A lone tyrosine stood on a strand at the site, in the company of leucines, phenylalanines and several charged loop residues. It belonged to the target, a Fusobacterium protein of the glycerol dehydratase reactivase beta/small subunit family.

Target sequence: MDEFIGIHIHINKKIASNSVIKSIFWGIEEEGIPYKTYEIEEGNSDSLGYEASKISRLGVGIGVDDNYITLYYEKLNLGEALFKYKTLSKENILRSLGKNAARLIKGEPFTIPKD

Starting minibinder: MLVEEMKELVKEMMEALEEGDNDKLIRIVVKLFRMSIEGFEDDEFSEEIEELVFVIFSYDRYSSQYYEDGDEEIDEYYKRAIDRKLKKILEMLQ

The two are predicted to dock like this:
Amino acid sequence: MDEFIGIHIHINKKIASNSVIKSIFWGIEEEGIPYKTYEIEEGNSDSLGYEASKISRLGVGIGVDDNYITLYYEKLNLGEALFKYKTLSKENILRSLGKNAARLIKGEPFTIPKD
Amino acid sequence: MLVEEMKELVKEMMEALEEGDNDKLIRIVVKLFRMSIEGFEDDEFSEEIEELVFVIFSYDRYSSQYYEDGDEEIDEYYKRAIDRKLKKILEMLQ
Repeated sequence: MDEFIGIHIHINKKIASNSVIKSIFWGIEEEGIPYKTYEIEEGNSDSLGYEASKISRLGVGIGVDDNYITLYYEKLNLGEALFKYKTLSKENILRSLGKNAARLIKGEPFTIPKD
Repeated sequence: MLVEEMKELVKEMMEALEEGDNDKLIRIVVKLFRMSIEGFEDDEFSEEIEELVFVIFSYDRYSSQYYEDGDEEIDEYYKRAIDRKLKKILEMLQ
């Protein structure tokens, strides 16, 4: 049904800030991997990221709510996010999650943000 | 406490590697990785864990791309590389 191949980003529709989403996009775009956003009625960042990773043909999903952003790989269980940061983190931290989602697909080493 | 928990996780990963349980390897290494960046402020240790995450995920990606047959030499290469890193990390936790 969904023939998109790339990173799935599941976003709770009630998210208050678009700047979080843009920071994530910037990180993915720097690495050159396609992504697609899906606005979801219900779910916290963990459930959203978990479900996204299961649906993604590449097994990589990002979940976003007002409190947290998460990165999931398809073999991780709910609550076992690879990365989980507060939504109110600095932009470079939010960007790193998007960058690392792409690097997971490419098989490249992660970049750990520093304060 | 934290170090003892990390040691147990490393030992569980060694068992999972011997059993060929890649799903368990993935889940445990992610837990260890989060512990290393959230609570264990040692840059050298964290770098080793990052490298471990990388090699385990690379092995999983390699395994997932072969639906019929894998190359035994490549499979053994990954298993040896992972085993060496697990032993090194266990020593660093002593």

All structures and binding outcomes here were computed, and none was tested by experiment. Each round made substitutions in the template, meaning the best binder up to that point.

## Round 1: Arg27 and Phe57

Binder Arg27 to Val, in helix 2, came with Phe57 to Pro, in helix 3. The starting design had no reliable pose from which to read contacts. Carrying both, the binder was predicted to attach less firmly. It remained unplaced, and proline may have disturbed its helix.

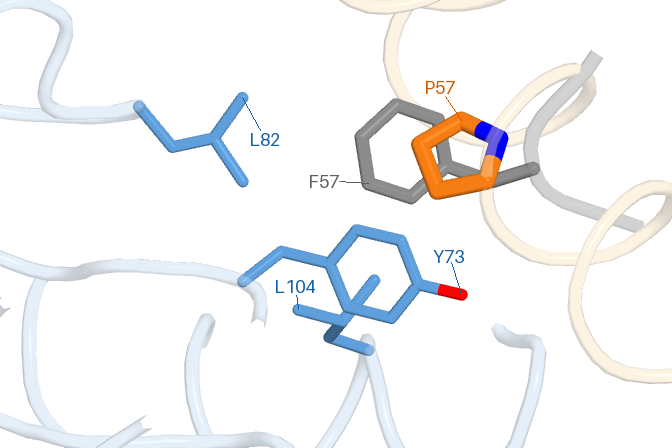
Phe57 to Pro, with the old side chain gray, the new one orange, and target Tyr73, Leu82 and Leu104 blue. Each close-up shows one of several predicted models, with close polar atoms joined by dashes; the text follows the consensus of the predictions, so the two can differ.

## Round 2: Phe33

Phe33 to Ala, in helix 2 of the same unplaced template, gave a worse predicted binder. No pose emerged to explain why.

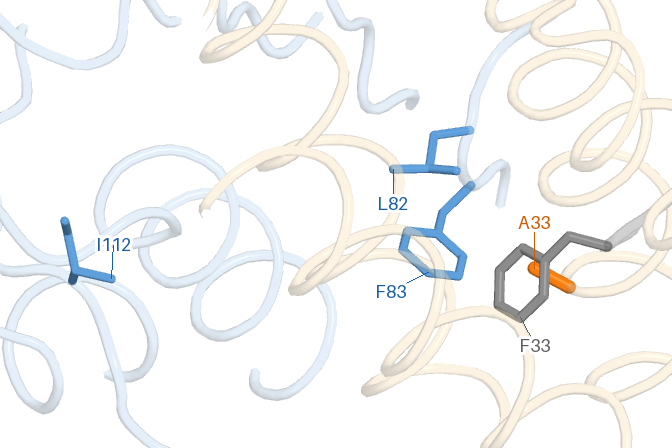
Phe33 to Ala, with target Leu82, Phe83 and Ile112.

## Round 3: Asp60

With Asp60 to Lys reversing a charge on helix 3, the modelled binder underperformed the template. Neither had trustworthy contacts to compare.

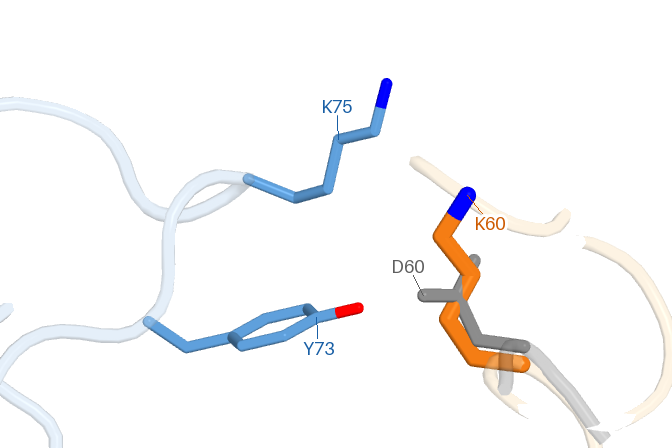
Asp60 to Lys, with target Tyr73 and Lys75.

## Round 4: Val30

Val30 to Thr exchanged a methyl for a hydroxyl on helix 2. The computed consequence was a gain in binding, and this became the template. A credible pose appeared, with Thr30 against target Leu76 and Leu82. Threonine may have suited a partly exposed position, though no hydrogen bond from it explained the gain.

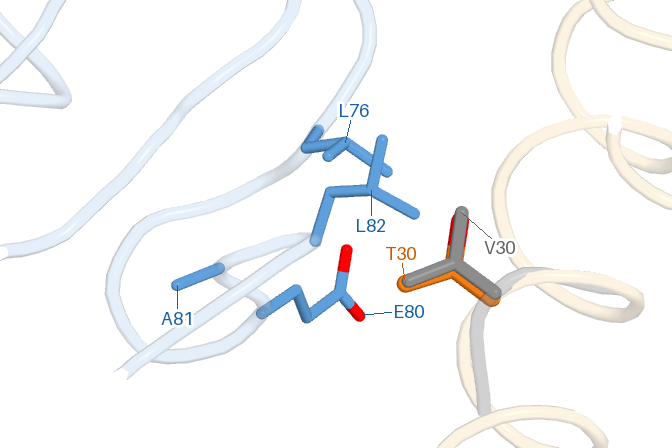
Val30 to Thr, with target Leu76, Glu80, Ala81 and Leu82.

## Round 5: Phe54 and Phe57

Phe54 to His accompanied Phe57 to Met. Phe54 had lain along target loop residues Gly107, Glu108 and Pro109, and Phe57 against target Tyr73, Leu82 and Leu104. Once both were introduced, predicted binding stayed about the same, and neither was kept. His54 traded target Pro109 for Phe110 and hydrogen-bonded to the Glu108 backbone, perhaps offsetting Met57's loss of Leu82.

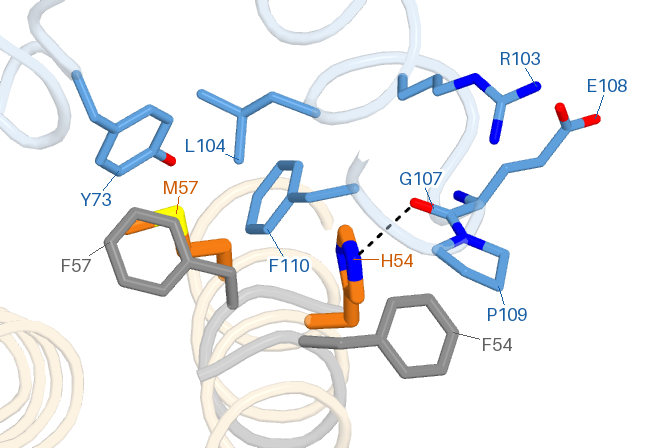
Phe54 to His and Phe57 to Met, with target Tyr73, Leu104 and Gly107 through Phe110.

## Round 6: Phe57

Phe57 to Lys replaced the ring lying against target Tyr73, Leu82 and Leu104. Carrying lysine, the binder was expected to attach far less firmly. The pose became uncertain, probably because burying a charge in this greasy patch was costly.

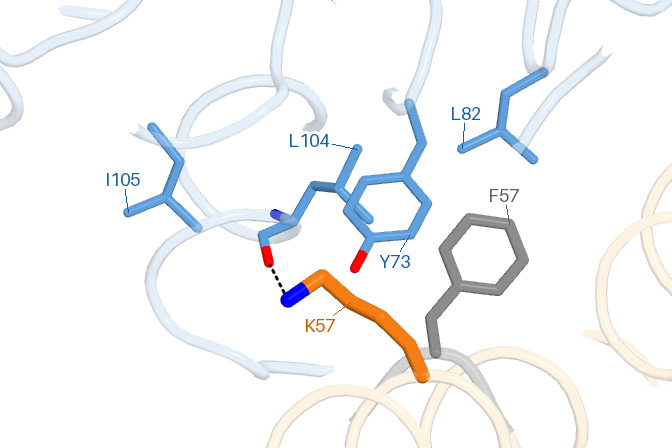
Phe57 to Lys, with target Tyr73, Leu82, Leu104 and Ile105.

## Round 7: Phe57 and Arg61

Phe57 to Tyr, at the same patch, came with Arg61 to Leu. Arg61 had touched target Tyr73 and Leu104 and hydrogen-bonded to the Leu58 backbone. The prediction: little change in binding, so the template stood. Both new residues preserved the packing, although the hydrogen bond went, suggesting that nonpolar contact mattered more.

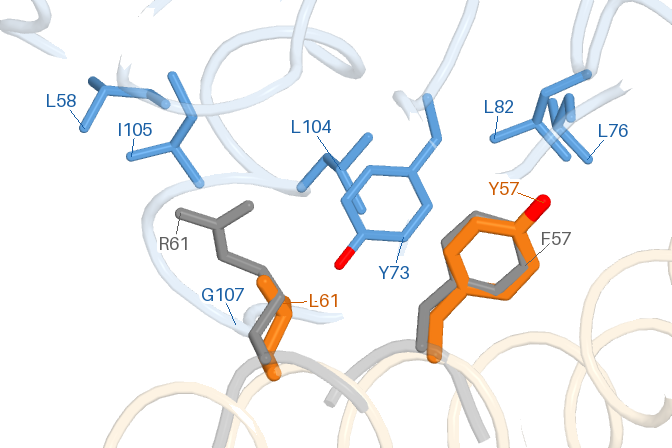
Phe57 to Tyr and Arg61 to Leu, with target Leu58, Tyr73, Leu82 and Leu104.

## Round 8: Arg34 and Phe54

Arg34 to His was paired with Phe54 to Ile. Arg34, on helix 2, had touched target Glu80 and hydrogen-bonded to the Ala81 backbone, while Phe54 covered target Gly107 through Pro109. With both in place, the modelled binder outbound the template and replaced it. His34 kept the backbone bond without touching Glu80, and Ile54 exchanged target Pro109 for Phe110. The branched side chain may have fitted that loop better, but neither substitution was tested alone.

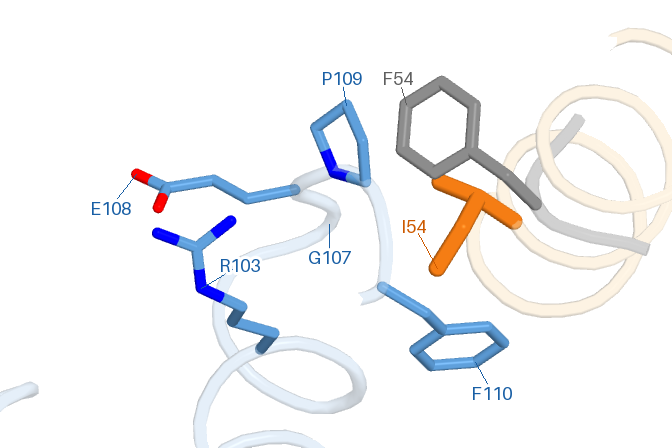
Phe54 to Ile, with target Arg103 and Gly107 through Phe110.

## Round 9: Thr30 and Asp60

Thr30 to Val came with Asp60 to Tyr. Thr30 had rested on target Leu76 and Leu82, while Asp60 hydrogen-bonded to target Tyr73 and formed a salt bridge with Lys75, despite nearby Glu74. The computed consequence was a large loss of binding. No reliable pose survived. Either change could have been responsible, since Val30 had accompanied unplaced designs before and tyrosine could not supply the salt bridge.

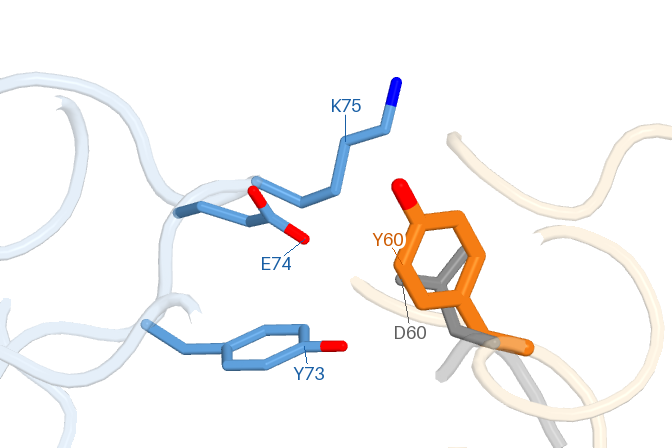
Asp60 to Tyr, with target Tyr73, Glu74 and Lys75.

## Round 10: Phe33 and Arg61

Phe33 to Tyr joined Arg61 to Gln. Phe33 had contacted target Leu82, Phe83 and Ile112, and Arg61 now met target Tyr73 and Ile105. When both were introduced, predicted binding weakened. Each position lost its target isoleucine, so reduced hydrophobic packing at either was a plausible cause.

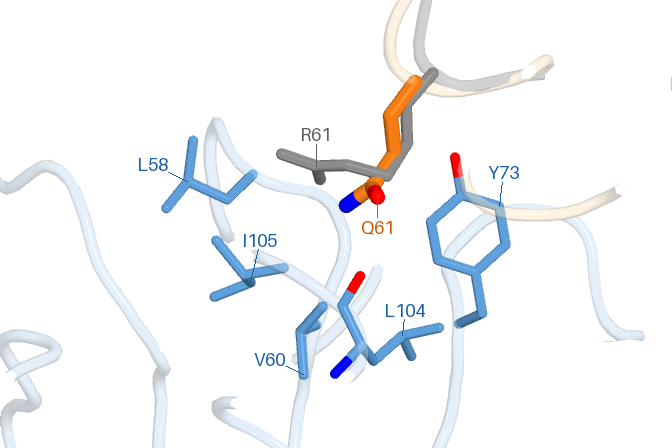
Arg61 to Gln, with target Tyr73, Leu104 and Ile105.

## Round 11: Phe57

Phe57 to Met, this time alone, changed the residue facing target Tyr73, Leu82 and Leu104. Carrying it, the binder was predicted to hold less firmly. Methionine reached the same partners, but binder Ile26 lost target Leu76. A flexible chain probably braced the interface less well than a flat ring.

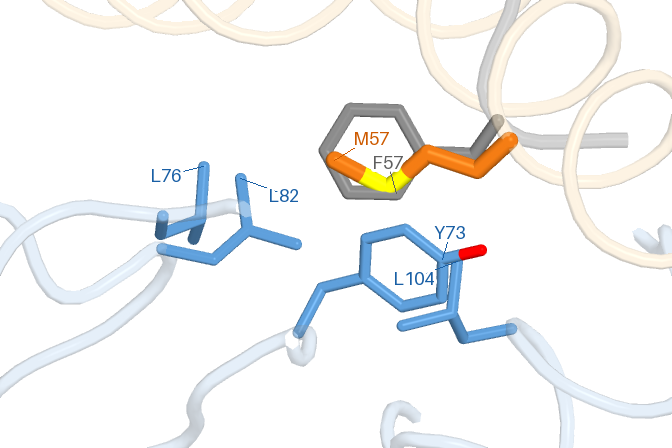
Phe57 to Met, with target Tyr73, Leu76, Leu82 and Leu104.

## Round 12: Glu50

Glu50 to Lys reversed the charge of a helix 3 residue touching target Ile112. The prediction: essentially unchanged binding, and the template stayed. Lys50 kept that contact and binder Ile54 picked up target Pro109. Charge seemed to matter little here.

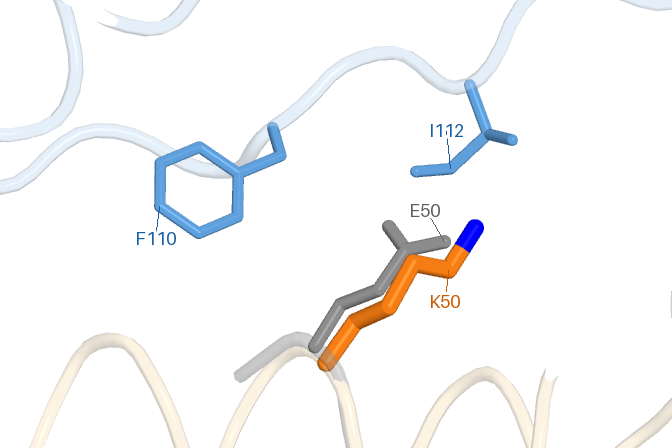
Glu50 to Lys, with target Phe110 and Ile112.

## Round 13: Phe57

Phe57 to Trp enlarged the ring set among target Tyr73, Leu82 and Leu104. With tryptophan in place, the modelled binder fell far short of the template. It could no longer be positioned reliably, which suggested too little room for an indole.

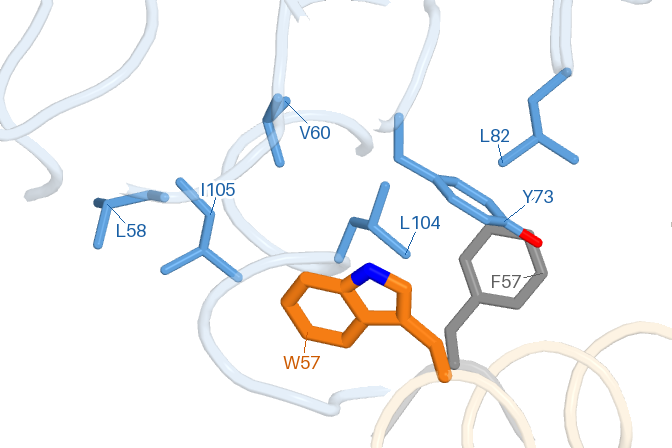
Phe57 to Trp, with target Tyr73, Leu82, Leu104 and Ile105.

## Round 14: Ile26 and Val53

Ile26 to Phe, on helix 2, accompanied Val53 to Phe, on helix 3. Ile26 had nestled against target Tyr73, Lys75 and Leu76, and Val53 against target Phe110. The computed effect on binding was a large loss. No convincing pose remained, perhaps because one or both rings held the surfaces apart.

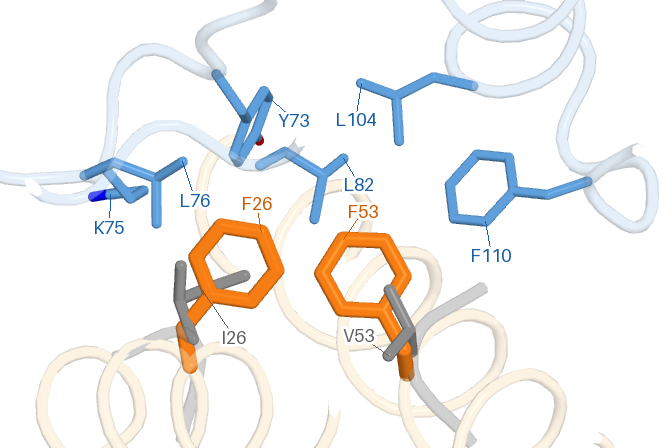
Ile26 to Phe and Val53 to Phe, with target Tyr73, Lys75, Leu76 and Phe110.

## Round 15: Arg61

Arg61 to Tyr replaced the chain lying along target Tyr73 and Ile105. Once it was introduced, predicted binding weakened. Tyr61 only grazed target Leu58 and Tyr73. The rigid ring apparently could not settle where arginine, and earlier leucine, had packed.

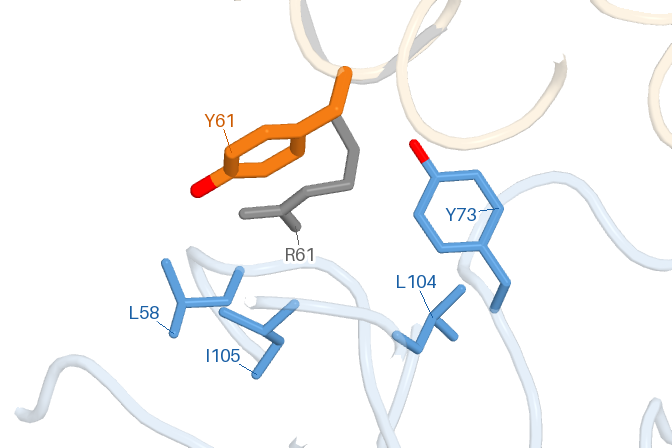
Arg61 to Tyr, with target Leu58, Tyr73, Leu104 and Ile105.

## Round 16: Phe33

Phe33 to Glu changed the residue covering target Leu82, Phe83 and Ile112. Carrying glutamate, the binder was expected to attach far less firmly. It lost its defined pose, probably because those nonpolar side chains could not compensate a carboxylate for shedding its water.

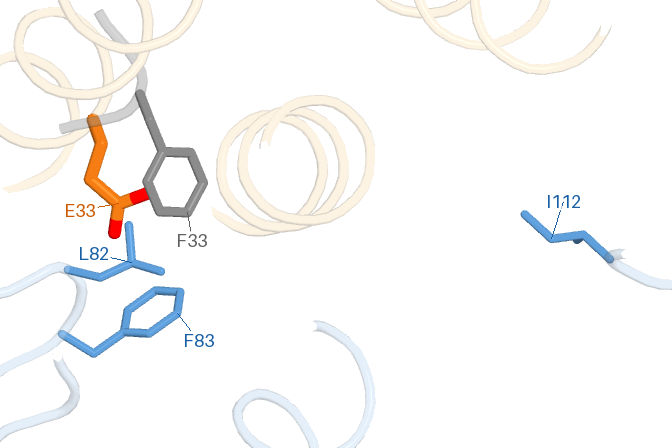
Phe33 to Glu, with target Leu82, Phe83 and Ile112.

## Round 17: Asp23 and Glu50

Asp23 to Gly came with Glu50 to Gln. Asp23, on helix 2, had formed a salt bridge with target Lys75, and Glu50 had touched target Ile112. The result: a better predicted binder, and the next template. Gly23 merely brushed target Lys75, as Gln50 did Phe110 and Ile112, so the contacts did not explain the gain.

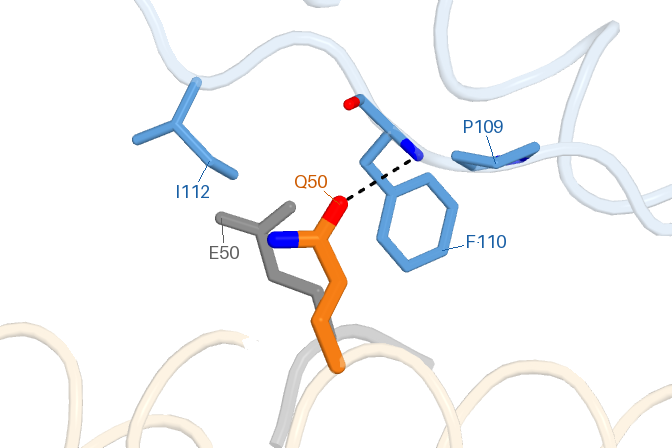
Glu50 to Gln, with target Pro109, Phe110 and Ile112.

## Round 18: Glu41

Glu41 to Phe altered a binder loop residue with no lasting target contact. With it in place, the modelled binder outbound the template and was kept. Phe41 made no lasting contact either, but binder Phe33, Ile37 and Arg61 gained target Phe110, Ile112 and Leu104 respectively, while Thr30 lost target Leu82. The effect was presumably indirect, perhaps a reseating of the helices.

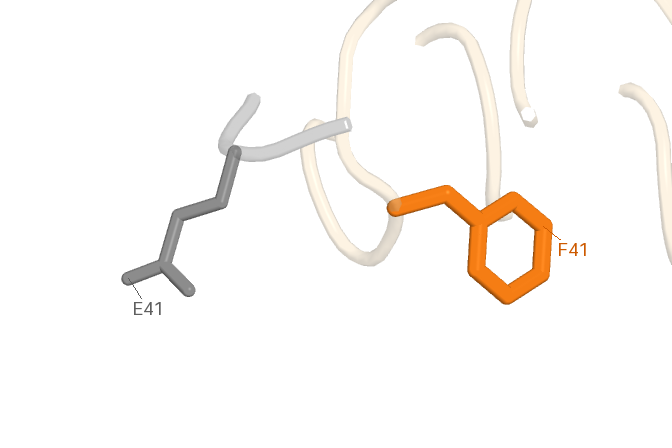
Glu41 to Phe, with the old binder laid onto the new pose and no target residue close enough to draw.

## What the predictions favored

The best design came from round 18 and was predicted to bind far better than the start. It carried Asp23 to Gly, Val30 to Thr, Arg34 to His, Glu41 to Phe, Glu50 to Gln and Phe54 to Ile.

Final sequence: MLVEEMKELVKEMMEALEEGDNGKLIRIVTKLFHMSIEGFFDDEFSEEIQELVIVIFSYDRYSSQYYEDGDEEIDEYYKRAIDRKLKKILEMLQ

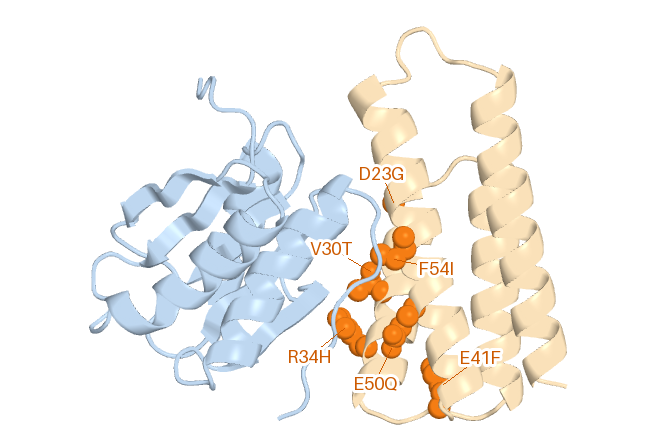
The final complex, with the target pale blue, the binder pale orange, and side chains differing from the start as orange spheres.

The predictions favored a closely fitted hydrophobic face on binder helices 2 and 3. At its center, Phe57 met target Tyr73, Leu82 and Leu104, and Phe33 met target Leu82, Phe83, Phe110 and Ile112. Position 57 preferred a single aromatic ring, with tyrosine tolerated in a paired change. Branched Ile26, Ile37, Val53 and Ile54 completed the packing.

Around that core, the favored binder had Thr30 against target Leu76, His34 bonded to the target backbone at Ala81 and Leu82, and Asp60 engaging target Tyr73 and Lys75. Position 61 seemed to need an aliphatic stretch, as in arginine, while position 50 was permissive and Phe41 helped from outside the interface. The predictions argued against charge at 33 or 57, tryptophan or methionine at 57, tyrosine at 61, and enlarging both 26 and 53 to aromatic rings.